The target is a DUF4065 domain-containing protein from Bacteroidales.

Target sequence: MATIQDTYVCNSVVLARYIASYANAYNIGINMTKLQKLLYISYGVYLAVKGERLTNEHPQAWPYGPVFPTTRNKLLKLNLEEIVNFEDDSITDEVKACINLVFRSYGAYNASYLSAWSHQIDSPWDKTTHLPGFKWGNQIPDEYIQPYFQNLLIKKHE

Starting minibinder sequence: FHINPDLTPEEVQELLEELEKTAREFMKFLKKYKIKFAKGTPTKKQWKKFEKFMKKFEDIYDAL

A model of the two together, with the target as the first chain:
């Protein structure tokens, strides 16, 4: 059904290529782990600001943190450092503004730091992994993601 | 959850058992030693151990 949680703004691979292109344009180092964390943060920020899912894949709770496993597999063949000047019609001004905010706030952190950050107590990952019946690969509920990032955005403006 | 179609059922089971074992050890590590972004960094020892866990998980995931 078009009105369920599958409605989204931008294809995850398209968005990931845009993020990699952005990083390369600003000489910000990027690898798969950092890309996955920036995708997750972008997803959360867009959900917090717009109330909409940014991309087609839900982030999953894995031991190494929130990840988009299908998107990751599709990106394994790409050389992320070679992606430049990537554009697409689904990368709207609202998506670009979200990505700008994410890079200004988190772009300077390395992959290890972002990974550790995603495991913090009371993070969406932490809440998900402590649910009764939890199994690795379960989706991180949008109901945990949205308020978490809303709170982060409020604190940033204070 | 993505599974490499080239793996035998036995190979998948072995990787999943290793994942569950490593995940249990990691959750004990997290419970005992809190890692907080906003309050600064873990100790060098905690950081090194965290990175070792992350490498183990990545290796298992890449095999799956």
């Amino acid at each position: 059904m078009a009105t369920i949680q599958d409605t989204y703004v931008c294809n995850s691979v398209v968005l990931a290529r845009y993020i990699a292109s952005y990083a390369n344009a600003y000489n910000i180092g990027i690898n798969m782990t950092k890309l996955q964390k920036l995708l997750y943060i972008s997803y959360g920020v867009y959900l917090a600001v717009k109330g909409e899912r940014l991309t087609n894949e839900h982030p999953q709770a894995w031991p190494y943190g929130p990840v988009f496993p299908t998107t990751r597999n599709k990106l394994l063949k790409l050389n992320l450092e070679e992606i430049v000047n990537f554009e697409d019609d689904s990368i709207t001004d609202e998506v670009k503004a979200c990505i700008n905010l994410v890079f200004r706030s988190y772009g300077a952190y390395n992959a290890s730091y972002l990974s550790a950050w995603s495991h913090q107590i009371d993070s969406p990952w932490d809440k998900t992994t402590h649910l009764p019946g939890f199994k690795w690969g379960n989706q991180i509920p949008d109901e945990y993601i949205q308020p978490y990032f809303q709170n982060l955005l409020i604190k940033k403006h204070e | 959850f993505h599974i490499n179609p080239d793996l035998t059922p036995e190979e998948v089971q072995e990787l999943l058992e290793e994942l569950e074992k490593t995940a249990r050890e990691f959750m004990k590590f997290l419970k005992k030693y809190k890692i907080k972004f906003a309050k600064g960094t873990p100790t060098k020892k905690q950081w090194k151990k965290f990175e070792k866990f992350m490498k183990k998980f990545e290796d298992i995931y890449d095999a799956l």

All structures and effects on binding described here are computed by a model, not measured.

## Candidate 1: position 54

The mutation is methionine 54 to histidine, in the binder's second helix, where Met54 lies against target Tyr64 and His119. Computed binding goes down, so the starting design remains the reference, the best design so far and the parent of the next candidate. The variant cannot be placed reliably on the target. A rigid, polar ring may fit between these aromatic residues less well than flexible methionine.

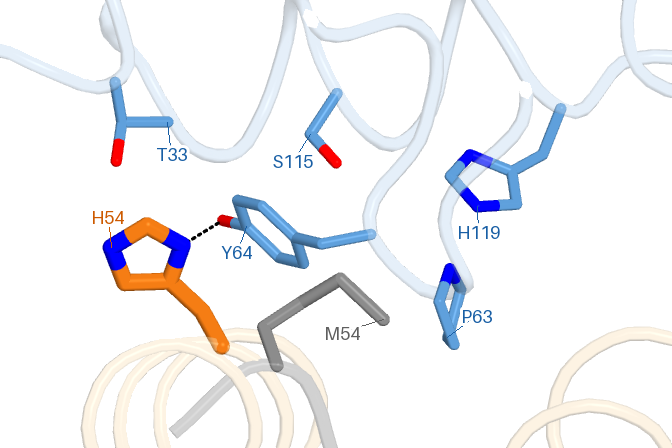
Methionine 54 (gray) to histidine (orange), with target residues including Tyr64, Ser115 and His119 in blue. Dashes in these pictures mark polar contacts in a single prediction; the description keeps to bonds found in a majority of the models.

## Candidate 2: position 20

In the binder's first helix, the mutation of glutamate 20 to valine replaces a residue that only grazes target Trp136. The candidate scores below the reference and is set aside. Its placement is uncertain, and so marginal a contact does not explain the result. Lost charge or valine's weaker preference for helices could contribute.

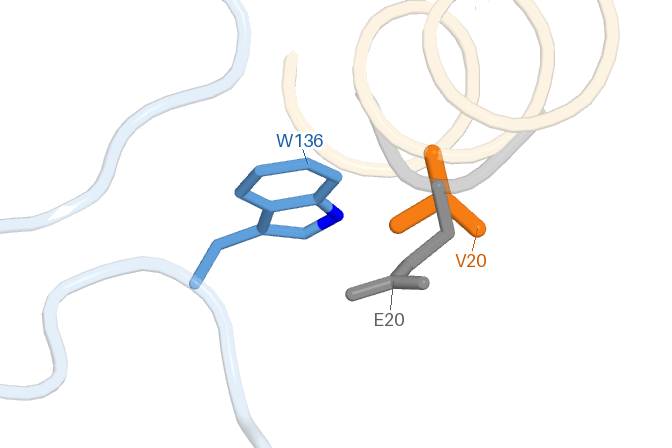
Glutamate 20 to valine, beside target Trp136.

## Candidate 3: position 61

Near the end of the binder's second helix, Tyr61 rests on target Tyr64 and Arg72. With tyrosine 61 to methionine, the design is predicted to bind better and becomes the reference. Met61 contacts target Trp62 and Tyr64. Elsewhere, binder Leu19 now meets target Trp62, and binder Ala23 meets target Pro63. The slimmer side chain may let both helices settle against this hydrophobic loop.

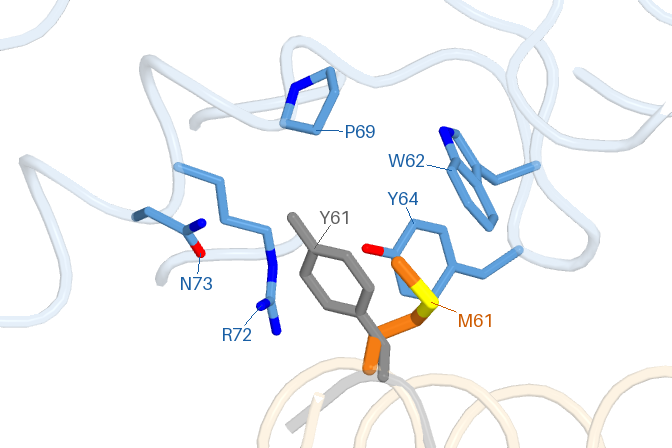
Tyrosine 61 to methionine, near target Trp62, Tyr64 and Arg72.

## Candidate 4: positions 27 and 50

This candidate pairs methionine 27 to arginine, in the first helix, with phenylalanine 50 to asparagine, in the second. Met27 touches target Trp125 and Trp136, while Phe50 covers target Ser115, Ala116 and His119. Computed binding goes down sharply, and neither mutation is kept. No dependable arrangement of the complex emerges. Both mutations make hydrophobic contact positions polar, a plausible cause, but their effects cannot be separated.

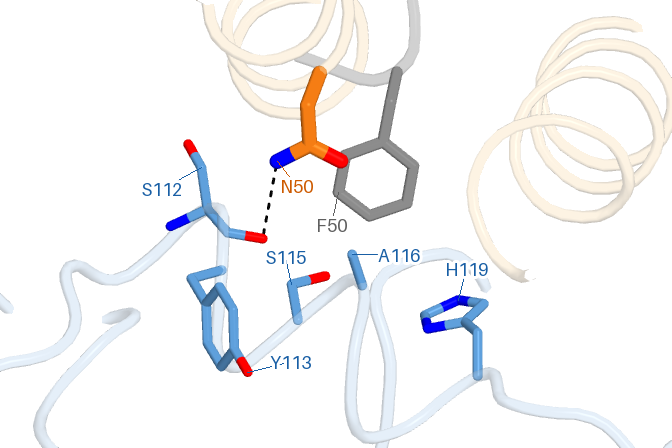
Phenylalanine 50 to asparagine, near target Ser115, Ala116 and His119.

## Candidate 5: positions 61 and 62

Methionine 61 to tyrosine comes together with aspartate 62 to asparagine. Binder Met61 sits against target Trp62 and Tyr64, and binder Asp62 forms a salt bridge with target Arg72. The pair scores below the reference and is dropped. Tyr61 touches all three of those target residues, and Asn62 makes a hydrogen bond to Arg72 in place of the salt bridge. Losing the charge may matter, but the return to tyrosine could explain the decline by itself.

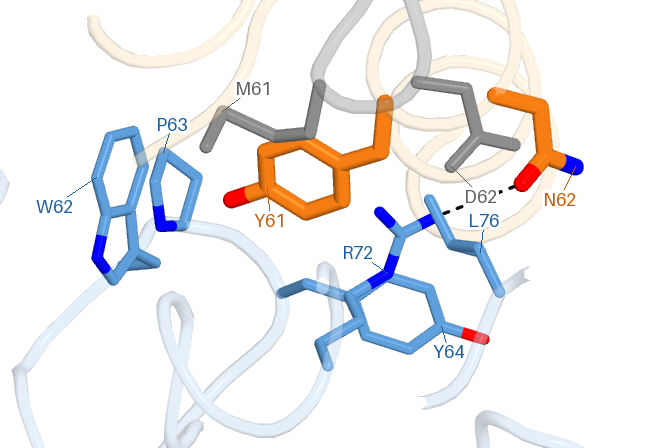
Methionine 61 to tyrosine and aspartate 62 to asparagine, with target Trp62, Tyr64 and Arg72.

## Candidate 6: positions 37 and 50

The mutations are phenylalanine 37 to leucine and phenylalanine 50 to leucine. Phe37, in the binder's first helix, contacts target Ala116, and Phe50 contacts target Ser115, Ala116 and His119. This design is predicted to bind far worse, so both phenylalanines stay. The modelled complex is too uncertain to show new contacts. Since leucine is also hydrophobic, ring size or shape probably matters at one or both positions.

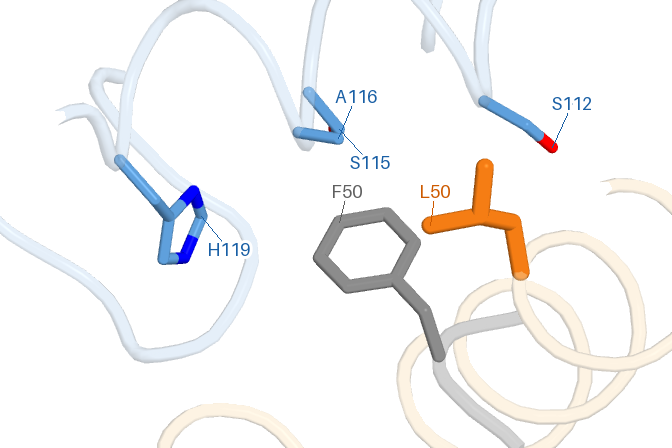
Phenylalanine 50 to leucine, facing target Ser112, Ser115, Ala116 and His119.

## Candidate 7: position 47

From the binder's second helix, Trp47 spans target Ser112, Tyr113 and Ala116. On mutating tryptophan 47 to threonine, computed binding goes down and the reference stands. Thr47 holds no consistent contact with the target, although binder Phe37 picks up target Gln120. Threonine is probably too short to reach the helical surface that the broad indole ring covers.

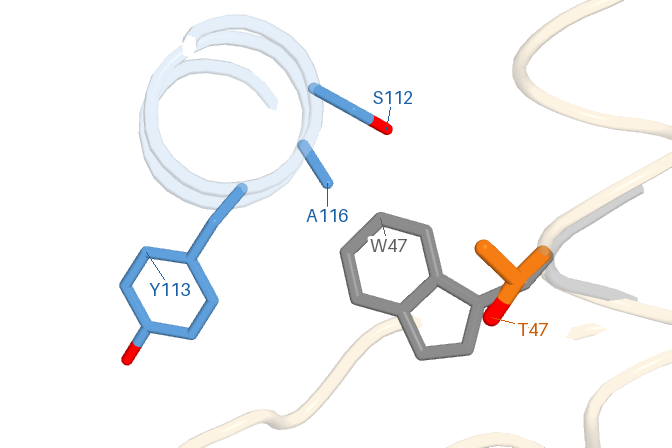
Tryptophan 47 to threonine, opposite target Ser112, Tyr113 and Ala116.

## Candidate 8: positions 1 and 61

Phenylalanine 1 to methionine accompanies methionine 61 to tyrosine. Phe1, in the binder's opening loop, brushes target Gln60, Trp62 and Thr70, while Met61 leans on target Trp62 and Tyr64. The candidate is predicted to bind worse and is not retained. Met1 finds no lasting partner, and Tyr61 touches target Trp62 and Arg72 but not Tyr64. This fits a preference for methionine at 61 and leaves the effect of position 1 unresolved.

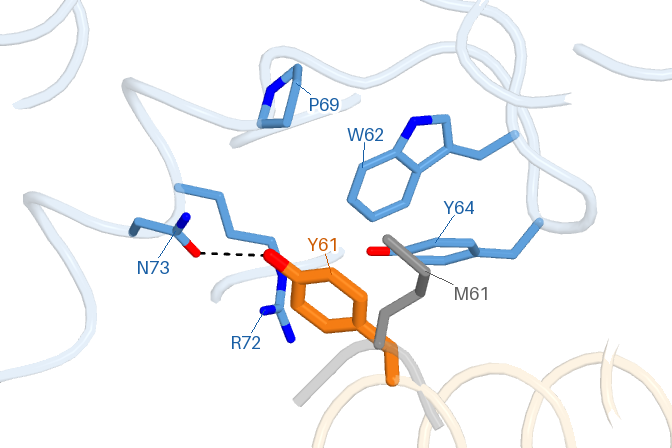
Methionine 61 to tyrosine, among target residues including Trp62, Tyr64 and Arg72.

## Candidate 9: position 57

Phenylalanine 57 to tyrosine adds a hydroxyl to a second-helix ring that lies on target Pro63 and Tyr64. The variant scores far below the reference, which keeps Phe57. With no trustworthy placement, the reason is tentative: the hydroxyl may crowd the target loop or be buried without a hydrogen-bond partner.

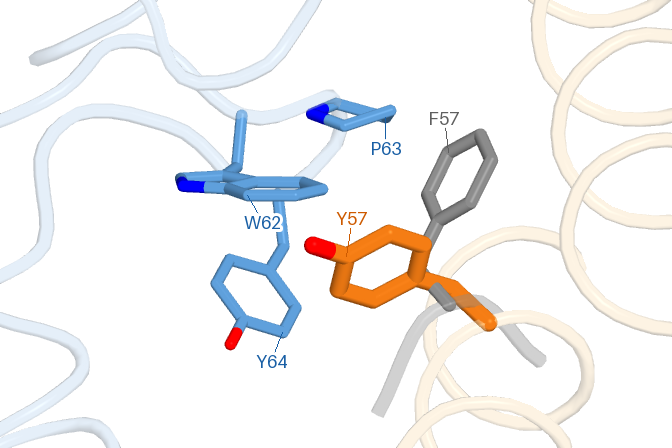
Phenylalanine 57 to tyrosine, with the variant overlaid on the earlier design's pose beside target Trp62, Pro63 and Tyr64.

## Candidate 10: position 19

Leucine 19 to alanine shortens a first-helix side chain in contact with target Trp62 and Pro63. Computed binding goes down steeply, and leucine is retained. The model does not settle on a convincing complex. Alanine suits helices well, so lost hydrophobic packing is a likelier cause than a disrupted helix.

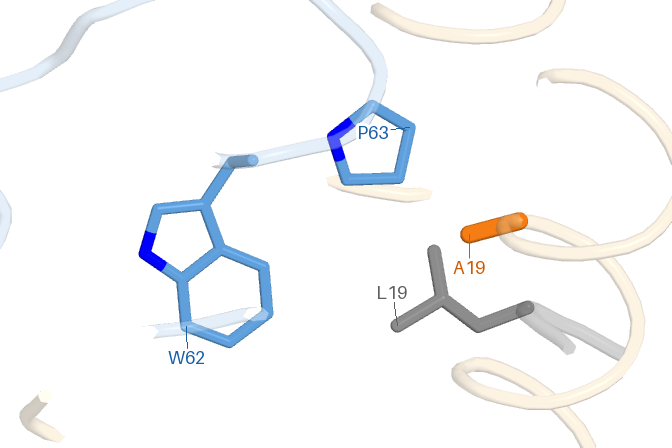
Leucine 19 to alanine, next to target Trp62 and Pro63.

## Candidate 11: position 34

Lys34, in the binder's first helix, has no persistent contact with the target. With lysine 34 to glutamine, computed binding goes up, and this candidate becomes the reference. Gln34 forms hydrogen bonds to the backbone of target His119 and to target Asp126, and rests against target Gln120 and Ile121. Its amide can both donate and accept hydrogen bonds, and seems to have the right reach for this polar patch.

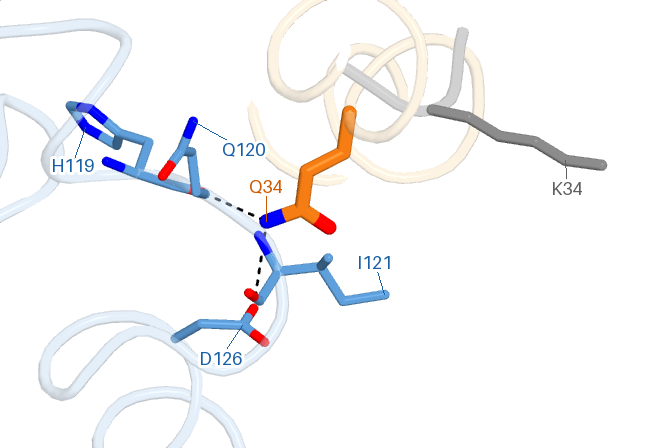
Lysine 34 to glutamine, with target His119, Gln120, Ile121 and Asp126.

## Candidate 12: position 50

Phenylalanine 50 to serine replaces the binder ring that covers target Ser115, Ala116 and His119. The design is predicted to bind worse, and Phe50 stays. Ser50 makes a hydrogen bond to target Ser112, and contacts shift along the first helix. Among these, binder Glu20 gains a hydrogen bond to target Trp136, but binder Met27 leaves Trp136, Leu30 leaves target Trp125, and Gln34 loses its bond to the target backbone. The new contacts apparently do not make up for the ring and the packing it supports.

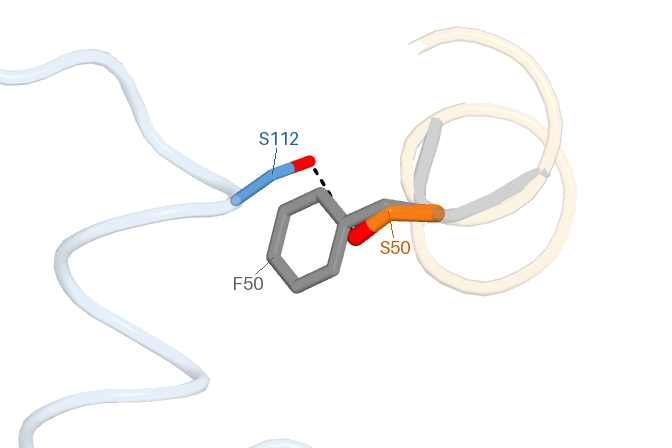
Phenylalanine 50 to serine near target Ser112, with the old binder overlaid on the new pose.

## Candidate 13: positions 19 and 54

Here leucine 19 to isoleucine is combined with methionine 54 to glutamine. In the reference, Leu19 touches target Trp62, and Met54 touches target Tyr64 and His119. Scoring far below the reference, the pair is discarded. Ile19 only skims target Trp62 and Pro63. Gln54 keeps Tyr64 but trades His119 for a hydrogen bond to target Ser115, and binder Glu58 no longer lies against Tyr64. Looser packing on the target loop is a likely cause, though either mutation could be responsible.

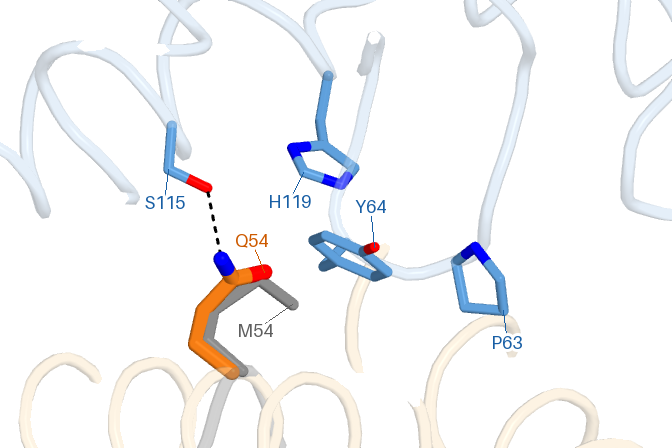
Methionine 54 to glutamine, with target Pro63, Tyr64, Ser115 and His119.

## Candidate 14: position 30

The mutation is leucine 30 to tyrosine, where the binder's first helix meets target Trp125. Computed binding goes down by a wide margin, leaving the reference in place. Tyr30 makes a hydrogen bond to the backbone of target Ala116 and contacts target His119, while binder His2 gains target Thr70. However, binder Gln34 loses target Gln120 and Asp126, and binder Phe50 loses His119. The larger ring seems to make its contacts at its neighbors' expense.

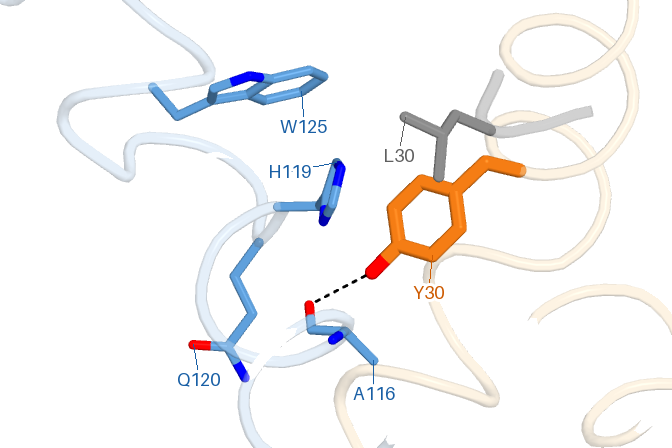
Leucine 30 to tyrosine, amid target Ala116, His119, Gln120 and Trp125.

## Candidate 15: position 27

Methionine 27 to isoleucine alters the binder residue lying against target Trp125 and Trp136. This variant is predicted to bind worse and is not carried forward. Ile27 makes only glancing contact with the two rings. It is still hydrophobic, but its shorter, branched side chain probably lacks methionine's reach.

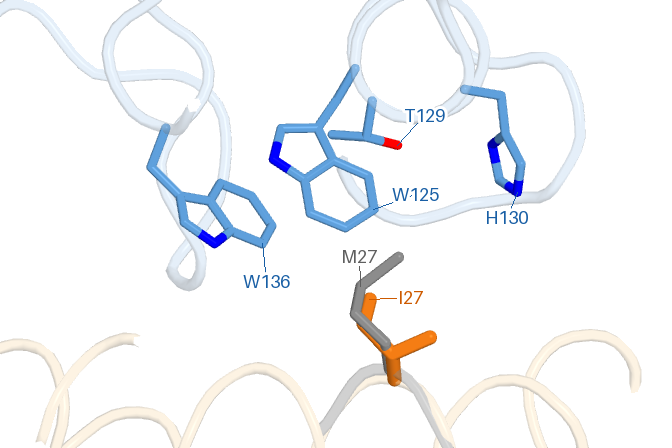
Methionine 27 to isoleucine, near target Trp125, Thr129, His130 and Trp136.

## Candidate 16: position 20

Binder Glu20 is in faint contact with target Trp136, and the mutation is glutamate 20 to aspartate. The candidate scores about level with the reference, which keeps glutamate. Asp20 makes no stable target contact, so touching Trp136 from here appears dispensable. Taken with the valine result, this suggests that charge or polarity matters more than length.

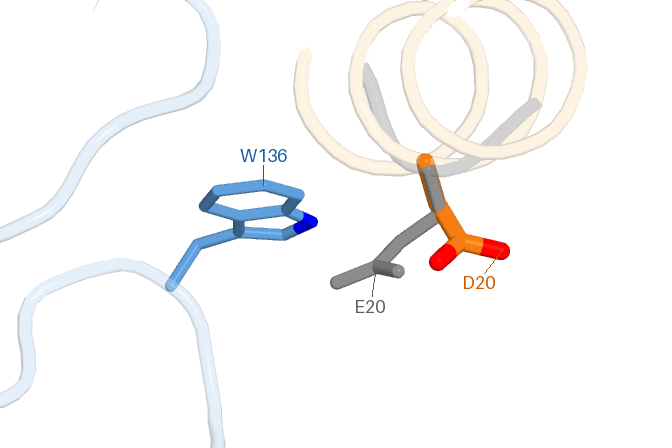
Glutamate 20 to aspartate, alongside target Trp136.

## Candidate 17: positions 1 and 33

Phenylalanine 1 to methionine is paired with tyrosine 33 to phenylalanine. In the reference, binder Phe1 rests on target Trp62 and Pro69, while Tyr33, in the first helix, has no regular target partner. Computed binding goes up greatly, making this the new reference. Met1 keeps Trp62, and Phe33 reaches target Ala116. Binder Phe37 gains target Tyr113, Trp117 and Gln120, while binder Gln34 gives up Gln120. Removing the hydroxyl may let this end of the helix pack more closely, but neither mutation is tested alone, so the gain belongs to the pair.

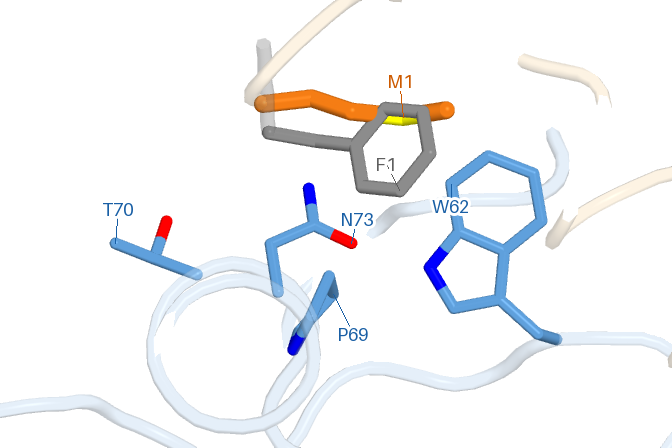
Phenylalanine 1 to methionine, near target Trp62, Pro69, Thr70 and Asn73.

## What the predictions favor

Candidate 17 is the best design overall and is predicted to bind far better than the start, with a confidently modelled interface. It carries phenylalanine 1 to methionine, tyrosine 33 to phenylalanine, lysine 34 to glutamine and tyrosine 61 to methionine.

Its sequence: MHINPDLTPEEVQELLEELEKTAREFMKFLKKFQIKFAKGTPTKKQWKKFEKFMKKFEDIMDAL

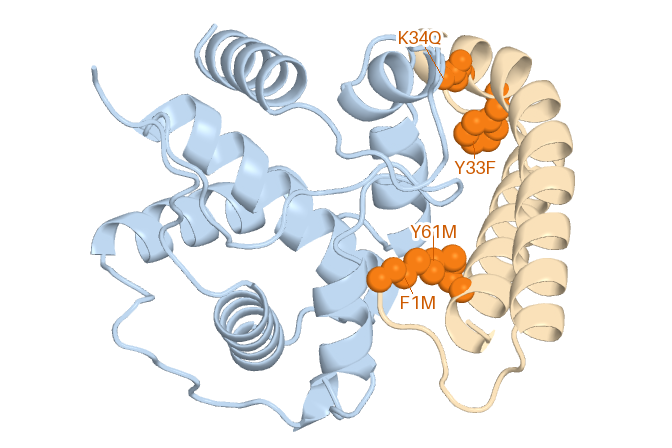
The whole final complex, with the target pale blue, the binder pale orange and side chains that differ from the start as orange spheres.

The predictions favor closely fitted hydrophobic side chains on three target surfaces. The target loop from Trp62 to Tyr64 takes binder Leu19, Phe57 and the flexible Met54 and Met61. The target helix from Ser112 to His119 takes aromatic rings: binder Trp47 and Phe50, supported by single mutations, and Phe33 and Phe37, tested only in pairs. Target Trp125 and Trp136 suit the long binder Met27, with Leu30 alongside on Trp125.

Among polar positions, the predictions favor binder Gln34 for its hydrogen bonds and accept either acidic residue at 20. Binder Glu51, Glu58 and Asp62 pair with target Ser112, Thr33 and Arg72 respectively, though their individual contributions are untested.

The changes to avoid, on these predictions, are small side chains at binder positions 19, 47 and 50, tyrosine at 30, 57 and 61, a polar replacement at 54, and β-branched residues at 20 and 27. A new hydrogen bond is not expected to help when it costs the surrounding hydrophobic packing.